# Nanobody variants against DnaC

The target is DNA replication protein DnaC from Betaproteobacteria.

Target sequence: MMNNLTIEKLMQLKMPGMAAEFERQLATPSASDVPFEHRIRSLVDHELTLRDNRRLQLLLRKAALPQNASLENVDYRTVRGLDKSLFLSLGTLDWIRHHNNLVITGPTGTGKSWLACALAQQACREGLACHFIRVPDLIESFVVARGTASFVNRIRLLGKYDLLILDDWGIDSFNKRAQSDLLELIEHRFESSSVLITSQIPMTSWHATFDNKTVADALMDRIVHSSYQIQLSGESMRKSKAPGGKRSKREEKD

Starting nanobody: QVQLVESGGGLVQPGGSLRLSCAASGFTFSKEAMNWVRQPPGKGLEWVSGITWRGSLKTYADSVEGRFTIIRDNDKKMVYLQMTSLKTEDTAVYYCARYNFKRNQFEFDHEGQGTQVTVSS

Here is the predicted structure of the unmutated complex.
């Protein structure tokens, strides 16, 4: 009788984790053998765990990751230029806390976007705010934001992410407005947050995607400053045939 | 002042177990990834294991995977290395360490004296 009222009050207080654990303890005959202080701790711990899971779900939703990738499932066996020692170090996420950048280049099918998503998923699990966006879509969003007098707000919102993933950089030449808008974003985030850029073309070819050399130099200087670089190579992972466990289910399209 | 104090080493037979401890102070422990590194006799440092600040990812060198487990307790500012199935190759001084990003390279920042692990018959 009083236990049902307590559960209802916990739900009214927005503590469904405590309510569920209390219900579990009531339904478990041996639970009363546990000291009271430990039982209270279990109620609090269960509520905290539930809240942490909800926060993680919010972070993952805002990250908008197109692939479900995890660092535990990275394929290090396929020869593609992925340095295992370096990538394990990047998986500690200290580079994001120190506002370093990461550039992943390589041909289509080498797993660039998958690796980016794996790092972002891990960053979300560690409480960092992440966002994934394809560069063509980013540029289009700037056009819309300028047309609705909201460009400054758009830059401010993108500036709040601890990690911003810019996927498919430099596939087409940037028009003059896009070059200026990208520079504004990169400058806003400079030394205060991290950018992960994926590109099918090597960084030595990125200058050709700009028609304004001064903007290109400024932008490249900001991106390369305190950056790590991964250059993937080899056959497309989609074409790889793996006997048994060699073909990872996490091998992906770029 | 950053301090990392390792303990729990000793002499064990092959196949034995040990649990190393590291007490951390002088930095925001709950916001730092932590690592174990080791120095075998007459050799340089080698990375053994790492754990992210919330513990959602644990990583291991190939030579210890399946035998060692890294654990952290952010409330107590402790990191542990549970070692099982020890081999003579595991003989080393073990340090807990942070990554230190300087000179555009990862370096291990180990401030303690380490703890000796000796595996021998």
């Amino acid at each position: 009788m009083m236990n049902n009222l307590t559960i209802e009050k916990l739900m009214q207080l927005k503590m469904p984790g405590m309510a569920a654990e209390f219900e579990r303890q009531l339904a478990t005959p041996s639970a009363s053998d546990v000291p009271f202080e430990h039982r209270i701790r279990s109620l609090v711990d269960h509520e905290l765990t539930l809240r942490d899971n909800r926060r993680l779900q919010l972070l993952l939703r805002k990250a908008a990751l197109p692939q479900n990738a995890s660092l535990e499932n990275v394929d290090y066996r396929t020869v593609r230029g992925l340095d295992k020692s370096l990538f394990l170090s990047l998986g500690t996420l200290d580079w994001i806390r120190h506002h370093n950048n990461l550039v992943i280049t390589g041909p289509t099918g080498t797993g660039k976007s998958w690796l980016a998503c794996a790092l972002a998923q891990q960053a979300c699990r560690e409480g960092l705010a992440c966002h994934f966006i394809r560069v063509p879509d980013l540029i289009e969003s700037f056009v819309v934001a300028r047309g609705t007098a909201s460009f400054v707000n758009r830059i401010r919102l993108l500036g709040k992410y601890d990690l911003l993933i810019l996927d498919d950089w430099g596939i087409d030449s940037f028009n003059k407005r896009a070059q200026s808008d990208l520079l504004e974003l990169i400058e806003h985030r400079f030394e205060s947050s991290s950018v992960l850029i994926t590109s099918q073309i090597p960084m030595t070819s990125w200058h050709a995607t700009f028609d304004n050399k001064t903007v290109a130099d400024a932008l490249m200087d900001r991106i390369v400053h305190s950056s790590y670089q991964i250059q993937l190579s080899g056959e497309s992972m989609r074409k790889s045939k793996a006997p048994g466990g060699k073909r990872s289910k996490r091998e992906e399209k770029d | 002042q950053v301090q990392l104090v390792e303990s729990g080493g000793g002499l064990v037979q092959p196949g034995g177990s040990l649990r190393l401890s590291c007490a951390a102070s002088g930095f925001t422990f709950s916001k730092e990834a932590m690592n174990w590194v080791r120095q075998p006799p007459g050799k340089g440092l080698e990375w053994v294991s790492g754990i992210t600040w919330r513990g959602s990812l644990k990583t291991y060198a190939d030579s210890v995977e399946g035998r060692f487990t890294i654990i952290r307790d952010n409330d107590k500012k402790m990191v542990y290395l549970q070692m099982t199935s020890l081999k003579t190759e595991d003989t080393a001084v073990y340090y807990c360490a942070r990554y230190n990003f300087k000179r555009n390279q990862f370096e291990f920042d180990h401030e303690g004296q380490g703890t000796q692990v000796t595996v021998s018959s």

All structures and binding effects described here are computed predictions, and none comes from an experiment.

## CDR2 and the surface around target E126

The first mutant changes W to N at position 53 of the binder (numbered sequentially along the chain). W53 lies against target L93, R97, E126 and L128, and forms hydrogen bonds with E126 that involve the backbone on both sides. The mutant is predicted to bind far more weakly than the starting design, which remains the incumbent. The model finds no reliable placement for it. Asparagine is probably too small and polar to replace an indole ring against the leucines.

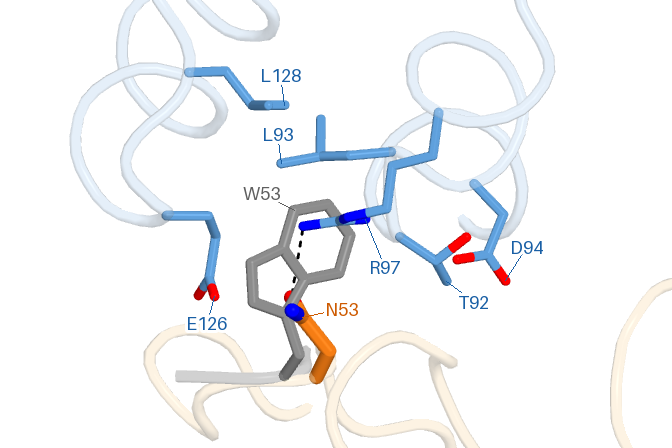
W to N at binder position 53, with the old side chain in gray, the new one in orange, and target residues including L93, R97, E126 and L128 in blue. Only one of the repeated predictions is pictured each time, with dashes for its possible hydrogen bonds; the text counts only contacts that most of the models share.

Next comes S to H at position 56, where the serine hydrogen-bonds to target Q122 and E126 and rests against R125. The predicted effect is strongly negative, and S56 stays. No dependable pose emerges, but a plausible reason is that an imidazole cannot fit where a small hydroxyl makes close hydrogen bonds.

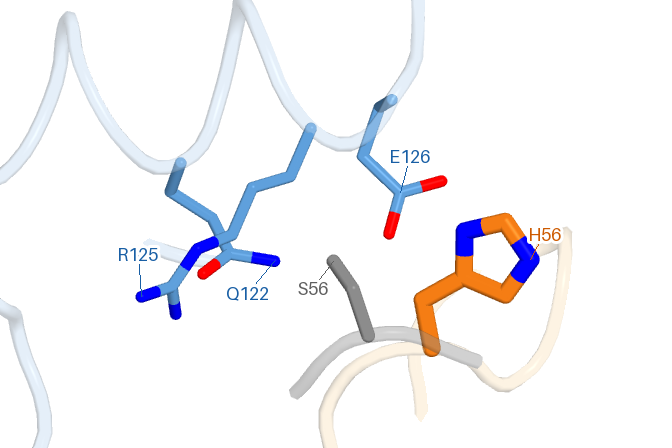
S to H at binder position 56, with target Q122, R125 and E126.

## The loops facing target D94, R97 and their neighbours

The mutation E to R at position 32 replaces a carboxylate that sits near another, that of target D94. It is predicted to improve binding greatly, and this mutant becomes the incumbent. R32 forms a salt bridge with D94, and the backbone of binder A33 gains a hydrogen bond to the same aspartate. Turning repulsion into attraction likely lets CDR1 settle against the target.

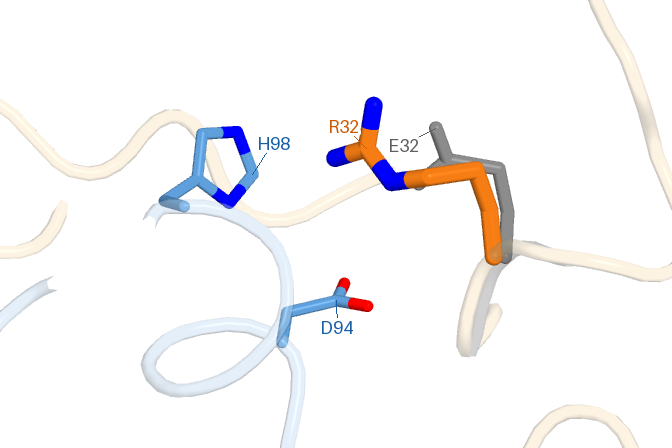
E to R at binder position 32, with target D94 and H98.

The next mutant combines W to R at position 53, Y to N at position 99 and N to D at position 104. W53 covers the target patch around L93 and L128, Y99 hydrogen-bonds to target S89 and touches T92, and N104 only grazes target S226, S227 and Y228. By the model, this combination is much less likely to bind, and it is set aside. Its pose is uncertain and the mutations cannot be separated, although losing W53 is a reasonable suspect.

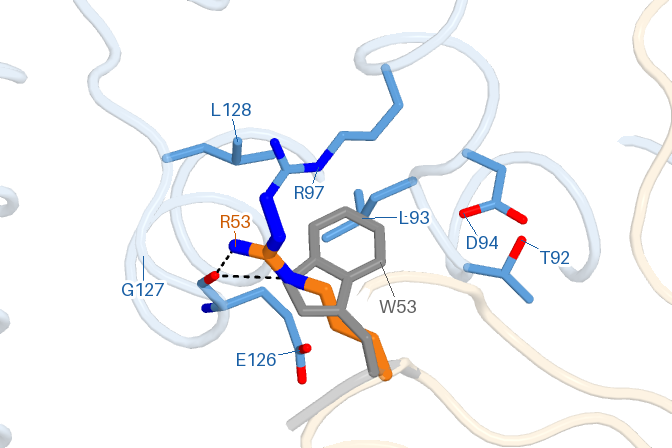
W to R at binder position 53, with target residues including L93, R97, E126 and L128.

W to N at position 53 is now tested with R32 present. The tryptophan still contacts target L93, R97, E126 and L128. The mutant is expected to be a much weaker binder than the incumbent, so W53 is kept. No convincing complex forms in the model, which suggests that the favorable charge at position 32 cannot make up for the missing ring.

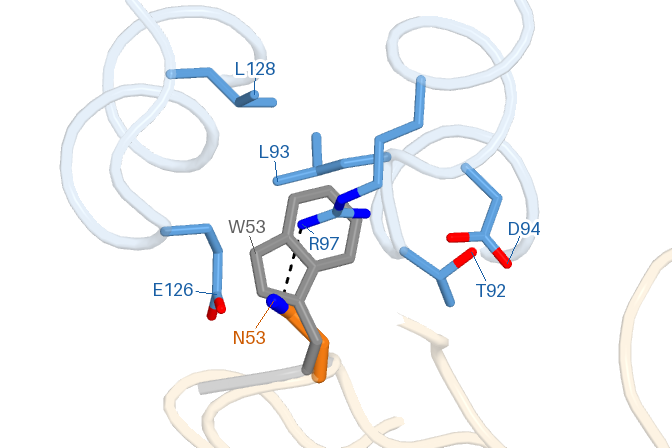
W to N at binder position 53, near target L93, D94, R97 and E126.

## Contacts around target Q122, E126 and S89

Another mutant carries K to T at position 31, G to R at position 55 and L to Y at position 57. In the incumbent, K31 leans on target R97, G55 skims target E126, and L57 sits against target L71, E72, G91 and Q122. The predicted effect is positive, and all three mutations pass into the new incumbent.

T31 makes a backbone hydrogen bond to target R97, while the binder's R55 hardly engages E126. Y57 contacts target L71, G91 and Q122, a partly polar surface that may suit a phenol ring. This comparison cannot credit any single mutation.

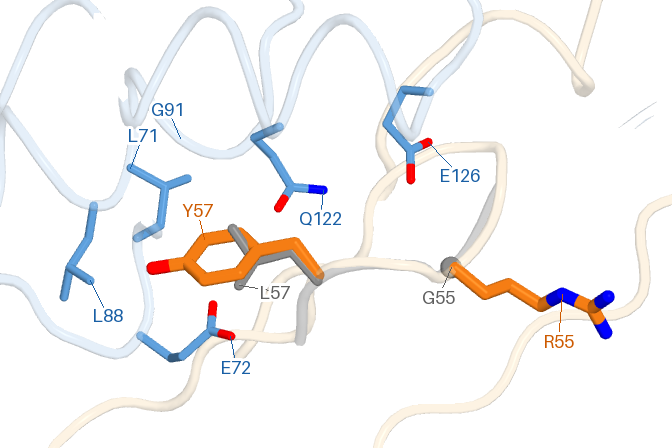
L to Y at binder position 57 and G to R at position 55, with target residues including L71, G91, Q122 and E126.

Y to K at position 99 alters a tyrosine that, in this incumbent, only brushes target D94 and H98. Predicted binding is essentially unchanged, and Y99 is retained. K99 hydrogen-bonds to target S89 and T92 and touches D94. Meanwhile binder R32 loses its packing against D94, and binder F101 loses contact with target S89 and L90, so gains and losses may cancel.

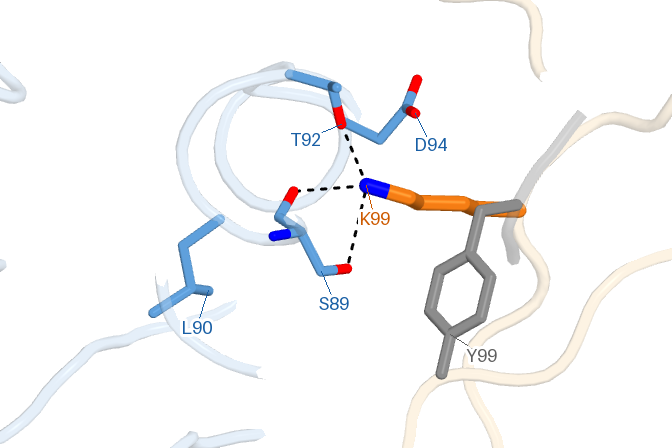
Y to K at binder position 99, with target S89, L90, T92 and D94.

R to G at position 55 restores the binder's starting residue in place of an arginine that makes only marginal contact with target E126. This mutant is predicted to bind more tightly and takes over as the incumbent. G55 is just as peripheral, but binder T52 gains contact with target L93. Glycine's backbone freedom may suit this turn of CDR2. The result also suggests that the earlier triple mutant owes its advantage to T31, Y57 or both.

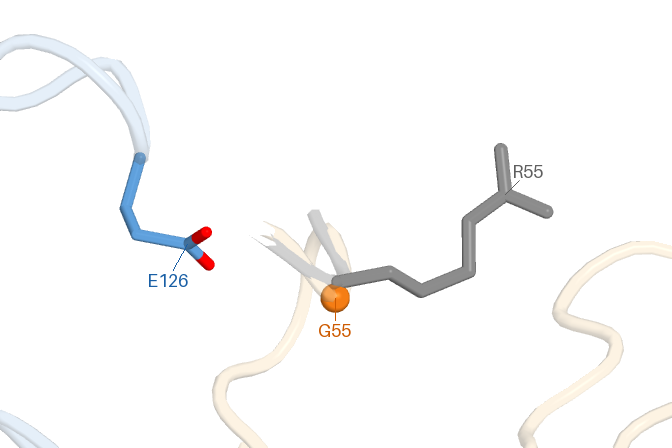
R to G at binder position 55, beside target E126.

## CDR3 at target Y228, and the adjoining loops

The following mutant joins A to R at position 33, W to H at position 53 and F to Y at position 101. A33 touches target T92 and bonds to D94 through its backbone, and W53 occupies its usual patch. F101 nestles among target S89, L90, D94, W95, H98 and Y228. The set is predicted to impair binding severely and is not carried forward. With no trustworthy pose, the cause stays open: crowding at position 33, a smaller ring at 53 and an added hydroxyl at 101 could each contribute.

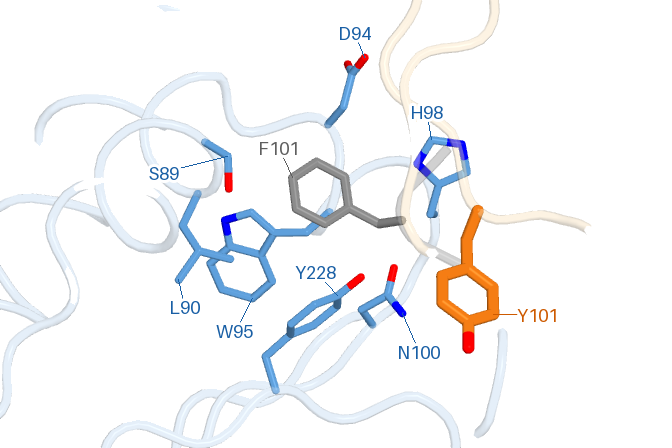
F to Y at binder position 101, with the mutant laid onto the earlier design's pose near target L90, W95, H98 and Y228.

T to K at position 31, R to N at position 54 and Q to K at position 105 also arrive together. T31 contacts target R97, and Q105 has no consistent partner. R54 lies against target E126 and hydrogen-bonds with it, though it is also near the like charge of target R55. The predicted effect is negative and large, leaving the incumbent in place. The model cannot position this mutant with confidence. Since earlier incumbents tolerate K31 and position 105 contributes little contact, suspicion falls on the loss of R54, but no mutant isolates it.

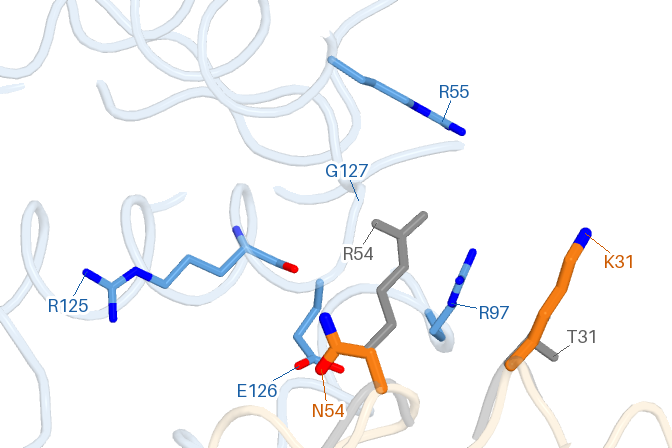
R to N at binder position 54 and T to K at position 31, laid onto the earlier design's pose with target residues including R55, R97 and E126.

F to V at position 101 exchanges the ring that spans target S89, L90, D94, W95, H98 and Y228 for a branched aliphatic side chain. The mutant is expected to be a weaker binder, and F101 stays. V101 reaches only H98. Binder T31 and N104 also lose their hydrogen bonds to target R97 and Y228 respectively, and binder K102 comes away from H98. The phenyl ring appears both to fill this site and to hold other contacts in place.

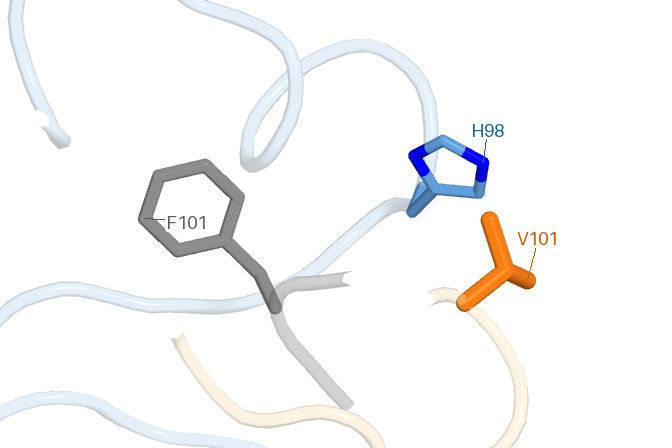
F to V at binder position 101 beside target H98, with the old binder laid onto the new pose.

F to I at position 106 concerns a residue with no persistent target contact in the incumbent. By the model, the mutant is about equally likely to bind, and the incumbent stands. I106 touches target Y228, binder K102 gains a backbone hydrogen bond to it, and binder Y99 meets target S89 and T92. In exchange, T52 leaves target L93, and F101 gives up target L90 and its backbone bond to Y228. The contacts seem to be redistributed without net benefit.

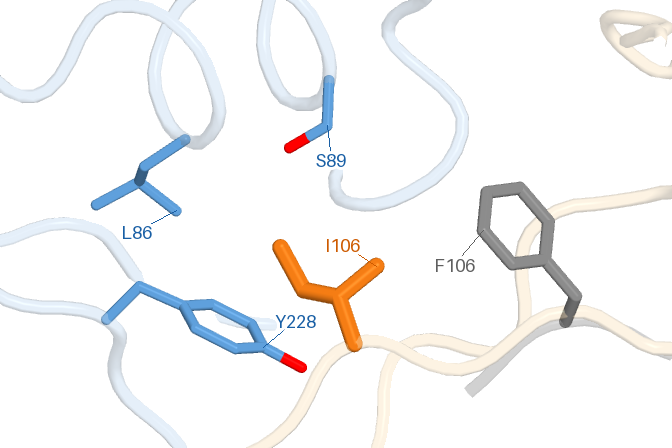
F to I at binder position 106 with target L86, S89 and Y228, the old binder laid onto the new pose.

## Across the target face from D94 to E126

R to E at position 32 puts the starting glutamate where arginine now rests against target D94. The mutant is predicted to bind more weakly, so R32 is kept. E32 again brings like charges together. Binder A33 loses target T92 and F101 loses target S89 and L90, while binder F106 picks up target L86, S89 and Y228. Both directions of this swap point to repulsion from D94 as the likely cost of glutamate.

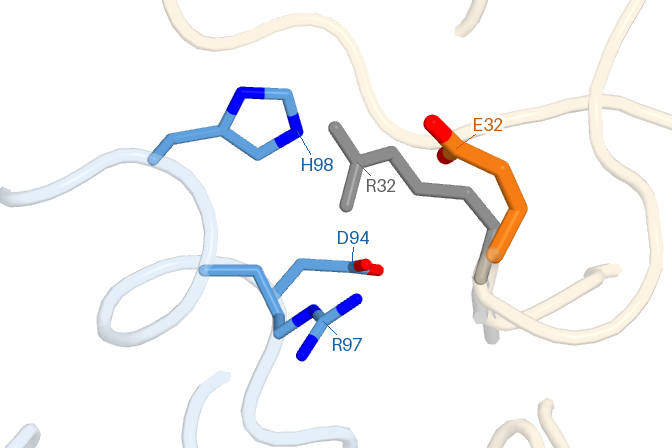
R to E at binder position 32, with target D94, R97 and H98.

W to N at position 53 is then made alongside T31, R32 and Y57, with the tryptophan still set against target L93, R97, E126 and L128. The mutant is far less likely to bind, by the model, and is dropped. As in the other backgrounds, it has no well-defined pose, consistent with the indole serving as an anchor.

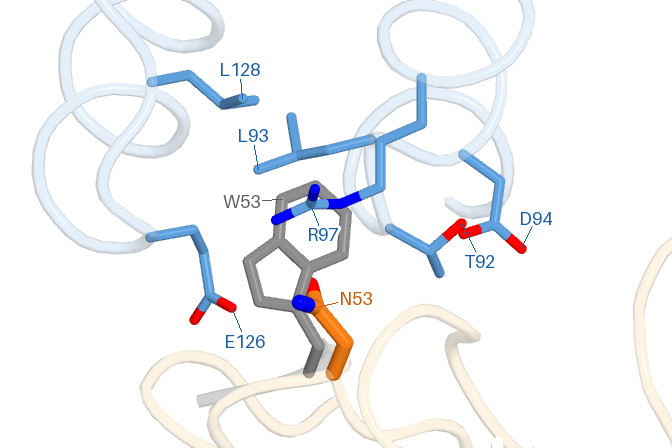
W to N at binder position 53, among target T92, L93, R97, E126 and L128.

A further mutant has T to R at position 52, Y to V at position 99 and F to A at position 101. T52 contacts target T92 and L93 and hydrogen-bonds to E126, Y99 lies at the fringe of target D94, H98 and Y228, and F101 fills the site by target W95 and Y228. Together the mutations are predicted to impair binding greatly, and none is kept. No reliable pose is available to explain this. Removing the F101 ring probably hurts, as it does with valine, and arginine may crowd position 52, but their shares are unknown.

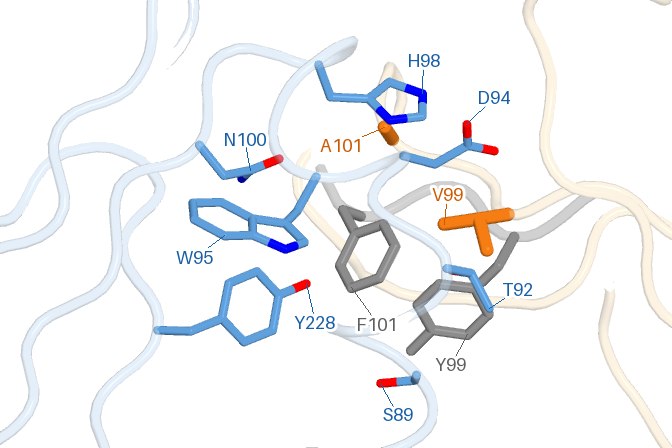
F to A at binder position 101 and Y to V at position 99, laid onto the earlier design's pose near target D94, W95, H98 and Y228.

## The whole interface

The best design of the series is: QVQLVESGGGLVQPGGSLRLSCAASGFTFSTRAMNWVRQPPGKGLEWVSGITWRGSYKTYADSVEGRFTIIRDNDKKMVYLQMTSLKTEDTAVYYCARYNFKRNQFEFDHEGQGTQVTVSS

It differs from the start by K to T at position 31, E to R at position 32 and L to Y at position 57. It is predicted to bind far more tightly than the starting nanobody, and its interface is modelled with confidence.

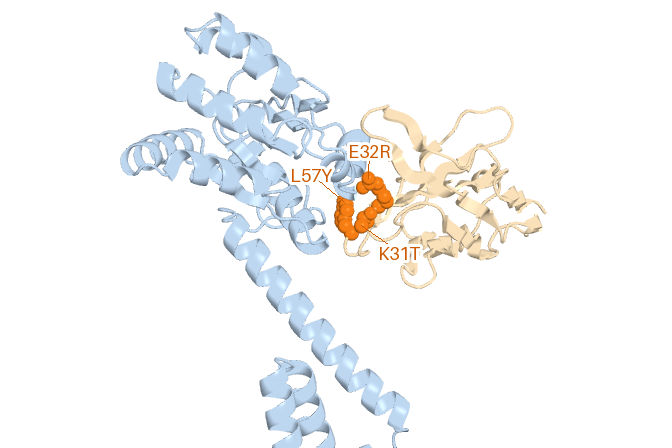
The final complex, with the target in pale blue, the binder in pale orange and the side chains that differ from the start as orange spheres.

The predictions favor a binder with aromatic anchors: tryptophan at position 53 against target L93, R97, E126 and L128, and phenylalanine at 101 among target L90, W95, H98 and Y228. They also favor arginine at 32, facing target D94. Around target E126, they prefer a small hydrogen-bonding serine at 56 and glycine over arginine at 55. Binder T52 and R54 bond to the same glutamate and look worth keeping, although each is changed only in combination. T31 and Y57 are supported as a pair. Binder W47 and T59 against target L88, and the salt bridge from binder D62 to target K84, are part of the modelled interface but remain untested.

Positions 99 and 106 allow some latitude, accepting lysine and isoleucine respectively with little predicted change. The changes to avoid, by the model, are a negative charge at position 32, bulk at 55 or 56, and a small side chain in place of either W53 or F101.